# Substitutions in an antibody Fv against a CPCC domain protein

The target was a bacterial cysteine-rich CPCC domain-containing protein.

Target sequence: MIIIQCPCCGYYTISVDETQDIIIDFCEVCGWQYDWVAQKYPDRIIGPNHISLNDAKKYYKIFGVCCEGLRKNDWRDPLPEEFPENNS

Starting Fv, numbered sequentially along each chain: VH: QITLKESGPTLVKPTQTLTLTCTVSGFSLTSNDVHWIRQPPGKALEWLGVILSDGLKQYNAAFMSRLTITKDNSKNQVVLTMNNMDPVDTATYYCARDAEDEVFLEYWGQGTLVTVSS VL: DIQMTQSPSSLSASVGDRVTITCKASQDILFFLAWYQQKPGKAPKLLIYDATSRQTGVPDRFSGSGYGTDFTFTISSLQPEDIATYFCQQYYRRPFTFGQGTKLEIK

This is the structural model for those sequences.
């Protein structure tokens, strides 16, 4: 099992298997659902998150979740192994 | 010159596994995404899925239980595998590349008709 | 899934006629809609993207309009080489879905 970065918050929270199929497609830290369409158009409001990726990044920095309608208390803090510097 | 070409069997029996190969030229699979689409005779196109430049995959949920997309970047090949074929899966199968930095489909293969029958 | 409904399913027109095809999405897709032309035995060819933008090399007689759920594709003056089936496609949300197509014939 391989863990990749959430494109919104940057923590390593998205699970991928050995065949590169995504096993866990949502980030437990910020609530972003992995969607390559939204990630390919980072300034467009497109896909299942109902906010652009770049706006979600800004929202996360202020509120600790990727978009309006999510409650911070429903989402956890990143684990030490999820930090980018621990996944070089 | 960007090209995509589908190859594989044209006749498959019910319950068998279909394997199609898309051979690409004029672009790198490490920098581009490749999609699979099918068209049943006289019906709408159906998007099956995509394999991304980094190797991650996104499938249409309607097919994901029996669909696998893989690639070999060095051979310029993308492979579609679909298990448990049924006569309703009779269709022309296309591979396609999206437009640069987009998801709509700019370059298409010529397609290959796959008939599923006894 | 987002359903794309095209009208009409077939259409017969004369050279020089204005042809209009519509596409309705089952939910708001903003402007994330493409139009394709498919000639018999050939793969689809991209004509219009982002609802209104003409792909490079596509003649000016082809145009698209609409936003939200209701979209229109227009051929301003039909030419003999325009015999084809035309499809809309949404790319707002996966899975990408296509209209059932409109077969266009010359009288």
């Amino acid at each position: 099992m391989i863990i990749i970065q959430c494109p919104c918050c940057g923590y390593y929270t998205i699970s991928v298997d050995e065949t590169q199929d995504i096993i866990i497609d949502f980030c437990e830290v910020c609530g972003w659902q992995y969607d390559w369409v939204a990630q390919k158009y980072p300034d467009r409001i497109i896909g299942p998150n109902h906010i652009s990726l770049n706006d979600a990044k800004k929202y996360y920095k202020i509120f600790g979740v990727c978009c309006e309608g999510l409650r911070k208390n429903d989402w956890r803090d990143p684990l030490p192994e999820e930090f980018p510097e621990n996944n070089s | 010159q960007i090209t995509l070409k589908e190859s594989g069997p044209t006749l498959v029996k019910p319950t068998q596994t279909l394997t199609l190969t898309c051979t690409v030229s004029g672009f790198s699979l490490t920098s581009n995404d490749v999609h699979w689409i099918r068209q049943p005779p006289g019906k709408a196109l159906e998007w099956l899925g995509v394999i991304l430049s980094d190797g991650l995959k996104q499938y249409n949920a309607a097919f994901m239980s029996r669909l696998t997309i893989t690639k070999d970047n060095s051979k310029n090949q993308v492979v579609l595998t679909m298990n448990n074929m049924d006569p309703v899966d009779t269709a022309t199968y296309y591979c396609a590349r999206d437009a640069e930095d987009e998801v709509f489909l700019e370059y298409w293969g010529q397609g290959t008709l796959v008939t599923v029958s006894s | 899934d987002i359903q794309m409904t095209q009208s009409p399913s077939s259409l017969s027109a004369s050279v020089g006629d204005r042809v209009t095809i519509t596409c309705k999405a089952s939910q708001d897709i903003l402007f994330f809609l493409a139009w394709y032309q498919q000639k018999p035995g050939k793969a689809p060819k991209l004509l219009i993207y982002d609802a209104t933008s003409r792909q490079t090399g596509v003649p000016d007689r082809f145009s698209g309009s609409g936003y939200g759920t209701d979209f229109t594709f227009t051929i301003s003056s039909l030419q003999p080489e325009d015999i084809a089936t035309y499809f809309c496609q949404q790319y707002y949300r996966r899975p990408f879905t296509f209209g059932q197509g409109t077969k266009l014939e010359i009288k």

All structures and effects on binding here are a prediction model's presumably reasonable estimates, and none was measured.

## Round 1: VH V103I

VH V103I, in CDR-H3, was computed to be unfavorable against the starting design, which remained the template, or best design so far. The valine had nestled against target W36, V37 and Y41, with a backbone hydrogen bond to Y41. The variant could not be placed confidently, so crowding by isoleucine's extra carbon is only an inference.

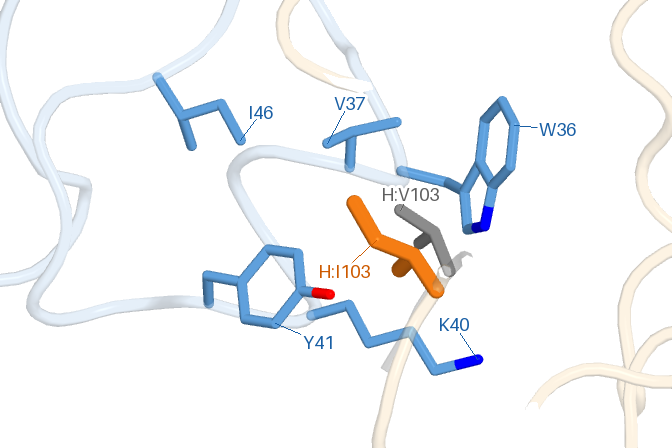
VH V103I laid onto the template's pose near target W36, V37 and Y41, with the old side chain gray, the new one orange and target residues blue. Each close-up shows one of several predicted models, with close polar atoms joined by dashes; only those that persist from model to model count as bonds in the text.

## Round 2: VH D33N and E102D

With VH D33N and E102D, the Fv was predicted to bind more weakly. VH D33 in CDR-H1 had formed a salt bridge with target K40, while VH E102 in CDR-H3 hydrogen-bonded to target K40 and Y41. No reliable pose emerged, and either the lost charge or the shorter reach could have been responsible.

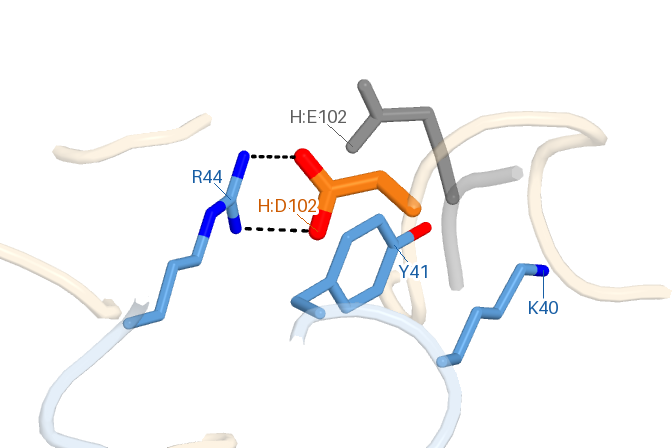
VH E102D beside target K40, Y41 and R44.

## Round 3: VH V50Y and VL R94A

Pairing VH V50Y with VL R94A was computed to be unfavorable. Both original residues, in CDR-H2 and CDR-L3, had touched target W36, and the arginine also paired with target D35. Alanine cannot make that salt bridge, and tyrosine may have been too bulky, but the variant's placement was uncertain.

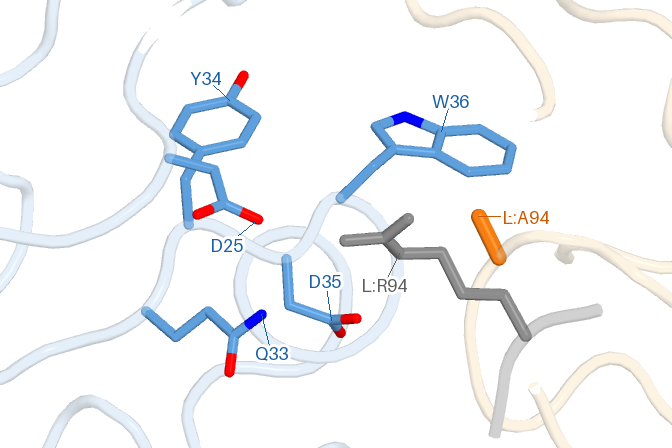
VL R94A with target Y34, D35 and W36.

## Round 4: VL F96Y

The VL F96Y variant was predicted to bind more weakly. This CDR-L3 phenylalanine had rested on target W36 and V37. Tyrosine adds only a hydroxyl, which may be costly to bury against nonpolar side chains, though there was no dependable structure to check.

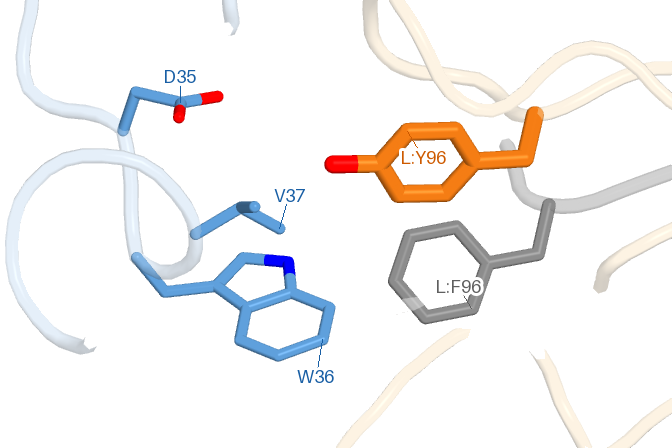
VL F96Y next to target D35, W36 and V37.

## Round 5: VL L30H and R94Y

Together, VL L30H and R94Y were computed to be unfavorable. The CDR-L1 leucine had only grazed target I45, whereas the arginine engaged target D35 and W36. The new pose was unresolved. As in round 3, losing the salt bridge is a plausible cause, but neither round changed the arginine alone.

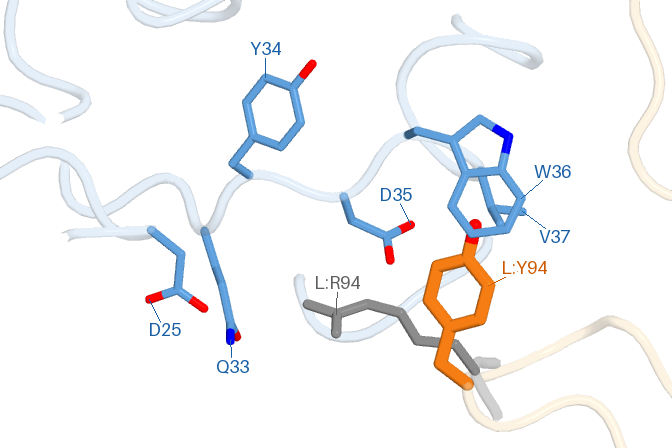
VL R94Y laid onto the template's pose near target Y34, D35 and W36.

## Round 6: VL L30N and R93S

The Fv carrying VL L30N and R93S was predicted to bind more tightly and became the template. Where leucine had barely reached target I45, asparagine hydrogen-bonded to its backbone, something a hydrocarbon side chain cannot do.

In CDR-L3, serine gave up the arginine's contacts with target P48 and H50, but neighboring VL Y92 gained a hydrogen bond to H50 and packing against target G47. VH K57 also added a backbone bond to target Q20. Either substitution could have supplied the benefit.

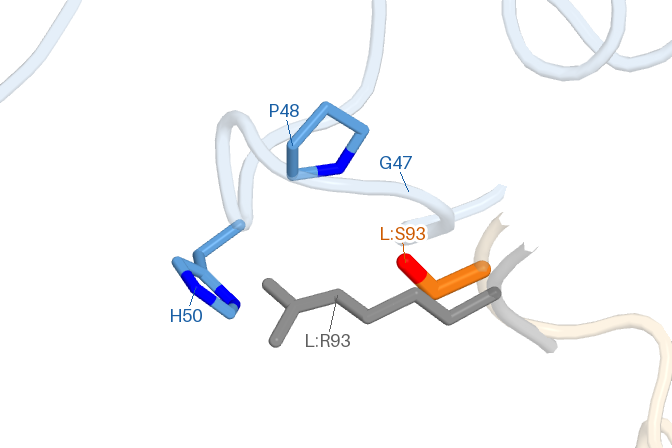
VL R93S alongside target G47, P48 and H50.

## Round 7: VH D101L and V103L

Two CDR-H3 substitutions, VH D101L and V103L, were computed to be strongly unfavorable. The aspartate had only skimmed target K40 and Y41, while the valine sat against target V37 and Y41. No trustworthy pose resulted. Taken with round 1, this suggests little room at VH 103, although removing a negative charge near the target's lysine may also have mattered.

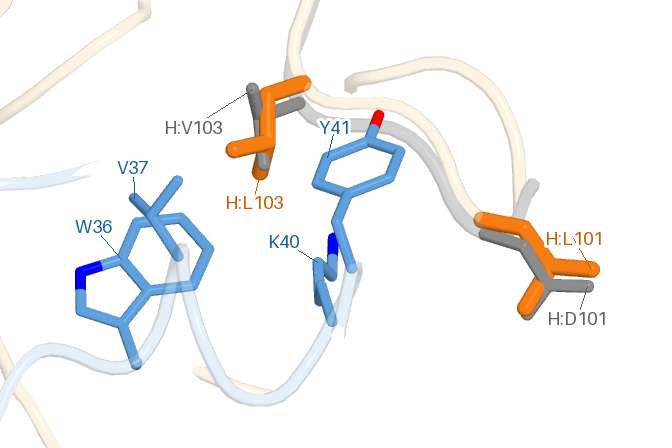
VH D101L and V103L among target W36, V37, K40 and Y41.

## Round 8: VL F32L

Weaker binding was predicted for VL F32L. The CDR-L1 ring had lain against target R44 and I46. The variant's orientation was uncertain, but leucine probably could not replace a broad aromatic face, which suits both arginine and aliphatic neighbors.

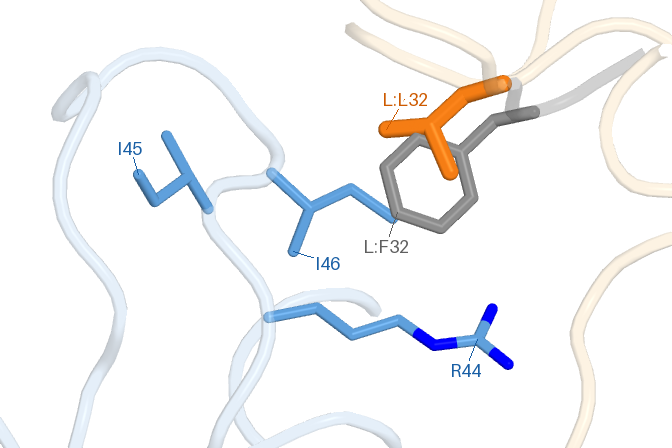
VL F32L near target R44, I45 and I46.

## Round 9: VH L52M and VL Y92D

VH L52M with VL Y92D was computed to be unfavorable. Methionine preserved the CDR-H2 contact with target W36. Aspartate kept the backbone bond to target G47 but lost tyrosine's packing on I46 and G47 and its hydrogen bond to H50. VL N30 and R94 also lost polar contacts. The tyrosine's removal therefore looks the likelier cause.

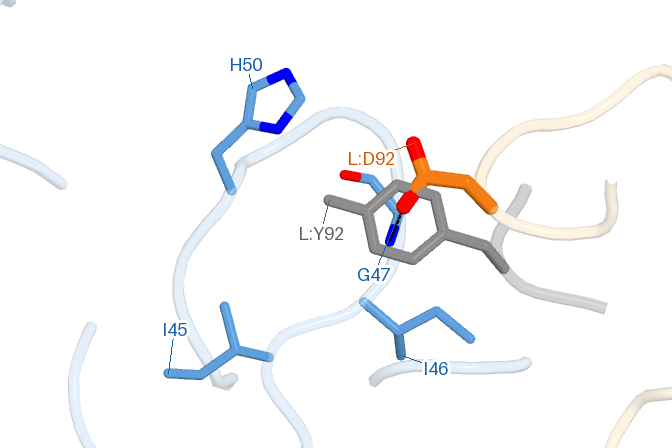
VL Y92D facing target I46, G47 and H50.

## Round 10: VH G55S and VL S93D

With VH G55S and VL S93D, the Fv was predicted to bind much more tightly, and both entered the template. Their own contacts do not explain why: the CDR-H2 serine had no steady partner where glycine had grazed target Q20, and the aspartate merely brushed target P48.

Elsewhere, VH Q58 gained a hydrogen bond to target W36, VL F31 met target R44, and VL R94 met target V37, while VH W47 and K57 lost contacts. The effect may have been indirect, through loop shape.

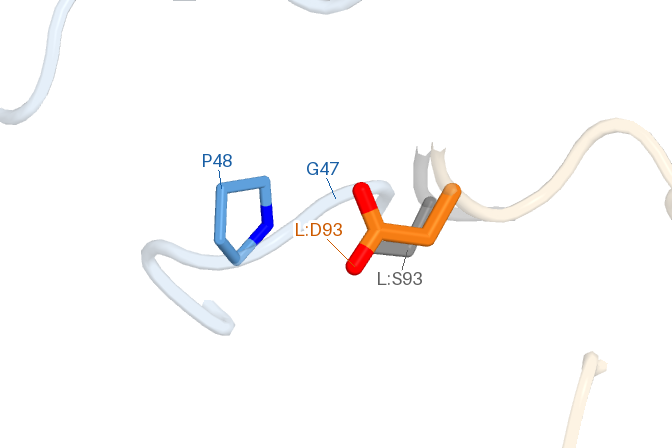
VL S93D beside target G47 and P48.

## Round 11: VH L52V and VL D50N

The combination of VH L52V and VL D50N was computed to be highly unfavorable. The leucine had touched target W36, and the CDR-L2 aspartate had formed a salt bridge with target R44. Valine is shorter and asparagine is neutral, so both interactions may have suffered, though no confident structure was available.

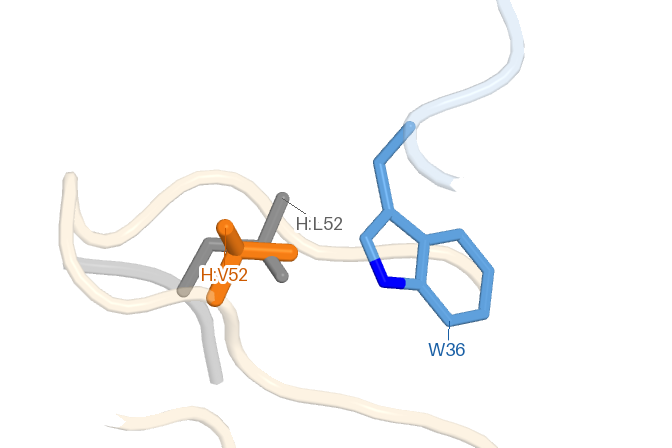
VH L52V with target W36.

## Round 12: VH E102Y and VL F31Y

Far weaker binding was predicted for VH E102Y with VL F31Y. VH Y102 retained the backbone bond to target K40 and packing on Y41, but lacked glutamate's hydrogen bond to Y41. VL Y31, in CDR-L1, stayed against target R44 and added a hydrogen bond to it. That points tentatively to the missing glutamate and its charge.

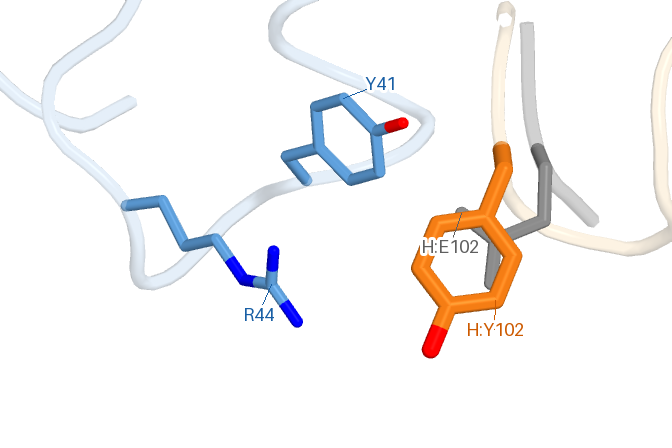
VH E102Y next to target Y41 and R44.

## Round 13: VL F31E

On its own, VL F31E was computed to be favorable, and it joined the template. Glutamate kept phenylalanine's packing against target R44 and added a salt bridge, while VL F32 gained contact with target I45. The arginine, already paired with VL D50, apparently accommodated a second acidic partner.

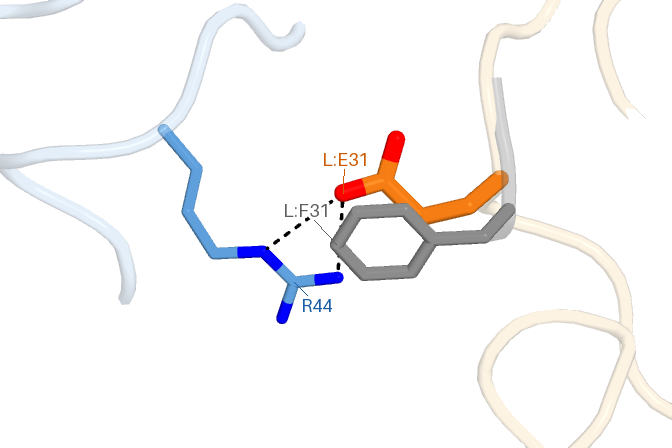
VL F31E and target R44.

## Round 14: VH Q58W

VH Q58W, in CDR-H2, was computed to be roughly neutral, so the template kept glutamine. Tryptophan extended the packing from target I22 to Y34 and W36 but gave up the hydrogen bond to W36. Other VH contacts came and went, and the gains and losses seem to have canceled.

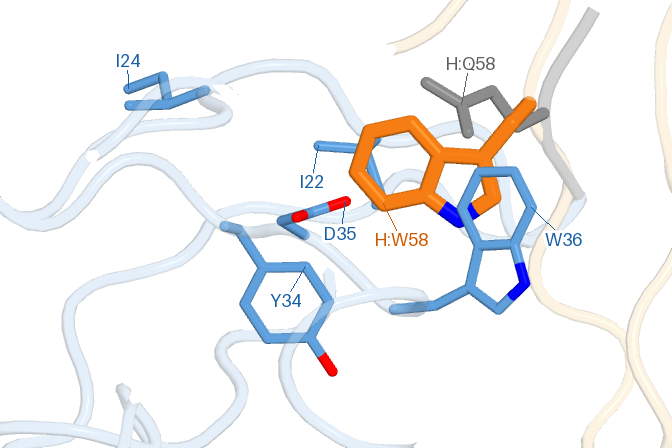
VH Q58W among target I22, Y34 and W36.

## Round 15: VL Y92Q and F96L

The variant with VL Y92Q and F96L was predicted to bind more weakly. Glutamine held on to target I46 and the backbone-to-backbone bond with G47, but lost the other contacts with G47 and H50. Leucine made no steady contact where phenylalanine had reached target W36. Either missing ring could account for the result.

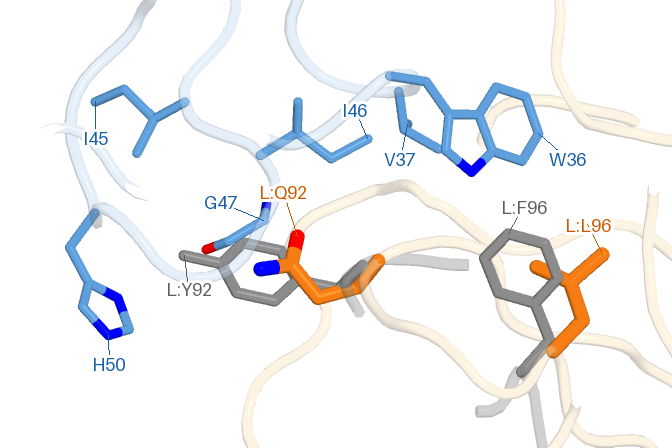
VL Y92Q and F96L with target W36, I46, G47 and H50.

## Round 16: VL Y91N and F96Y

VL Y91N plus F96Y, both in CDR-L3, was computed to be unfavorable. VL Y91 had lightly touched target V37, Y41 and I46, and asparagine brushed only I46. VL Y96 still met target W36, while CDR-H2 contacts rearranged, costing VH Q58 its hydrogen bond to that tryptophan. Round 4 suggests the added hydroxyl contributed, but the asparagine's share is unknown.

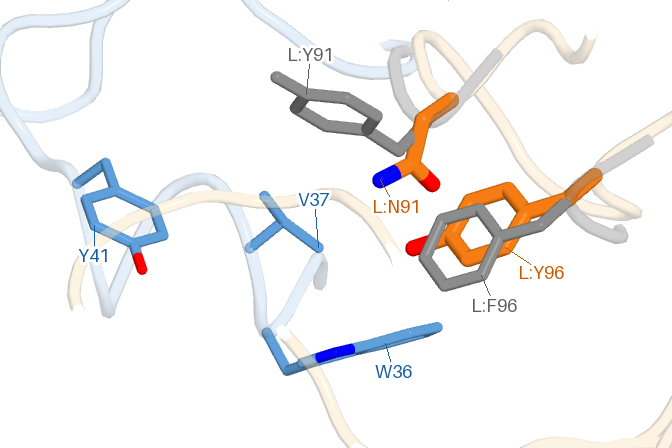
VL Y91N and F96Y near target W36, V37 and Y41.

## Round 17: VH E102W

With VH E102W, the Fv was predicted to bind more weakly. Tryptophan spread across target Y41, R44 and I46 and made a backbone bond to Y41. However, glutamate's backbone bond to target K40 and side-chain bond to Y41 disappeared, as did the bond from VH V103 to Y41. Extra surface apparently could not replace this polar network.

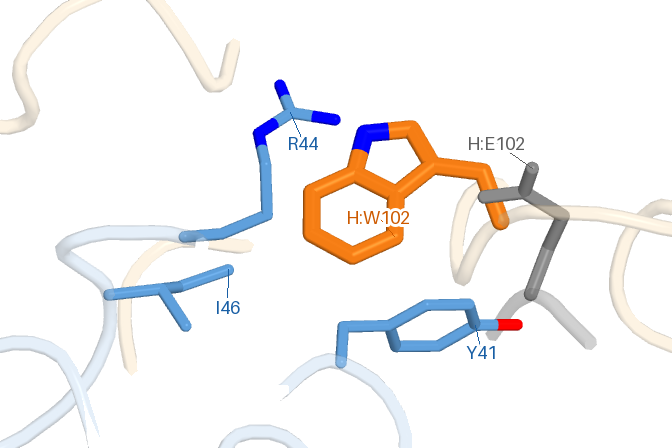
VH E102W against target Y41, R44 and I46.

## Round 18: VH D98E and VL Y92D

VH D98E combined with VL Y92D was computed to be very unfavorable. The longer CDR-H3 acid kept its salt bridge with target K40, but nearby VH E102 exchanged its hydrogen bonds for a backbone bond to target Y41 and a salt bridge with R44. VL D92 still bonded to target G47 but lost the tyrosine's packing and its bond to target H50. Both the missing ring and the rearranged loop may have contributed.

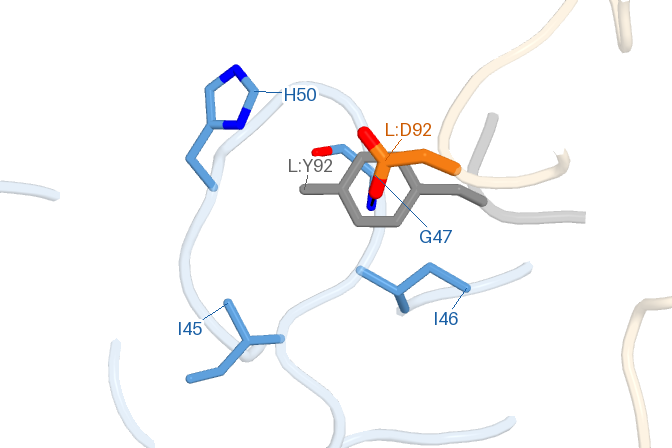
VL Y92D beside target I45, I46, G47 and H50.

## The final template

The best design overall came from round 13. It carried VH G55S and VL L30N, F31E and R93D (by way of serine), and was predicted to bind much more tightly than the start, with a confidently modeled interface.

Final sequence: VH: QITLKESGPTLVKPTQTLTLTCTVSGFSLTSNDVHWIRQPPGKALEWLGVILSDSLKQYNAAFMSRLTITKDNSKNQVVLTMNNMDPVDTATYYCARDAEDEVFLEYWGQGTLVTVSS VL: DIQMTQSPSSLSASVGDRVTITCKASQDINEFLAWYQQKPGKAPKLLIYDATSRQTGVPDRFSGSGYGTDFTFTISSLQPEDIATYFCQQYYDRPFTFGQGTKLEIK

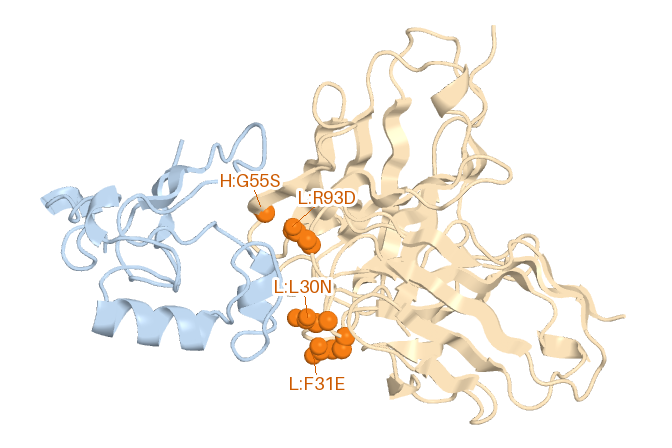
The whole final complex, with the target pale blue, the binder pale orange and side chains that differ from the start as orange spheres.

## What this target wants from a binder

The predictions favor a close-fitting nonpolar surround for target W36 and V37: valines at VH 50 and 103, leucine at VH 52 and phenylalanine at VL 96. Aromatic rings at VL 32 and 92 cover the target loop from R44 to H50, where VL N30 adds a hydrogen bond to the backbone. VH residues 56 to 59 hold target V16, D21 and I22, with glutamine and tryptophan about equal at VH 58.

They also favor matched charges: VH D33 and D98 for target K40, VL E31 and D50 for target R44, and VL R94 for target D35. Of these, only VL E31 was tested alone. Glutamate suits VH 102, where it hydrogen-bonds to target Y41. VH S55 and VL D93 are favored as a pair, for unclear reasons.

The predictions argue against enlarging VH V103, adding a hydroxyl to VL F96, removing the rings at VL 32 or 92, and trading the hydrogen bonds of VH E102 for aromatic bulk.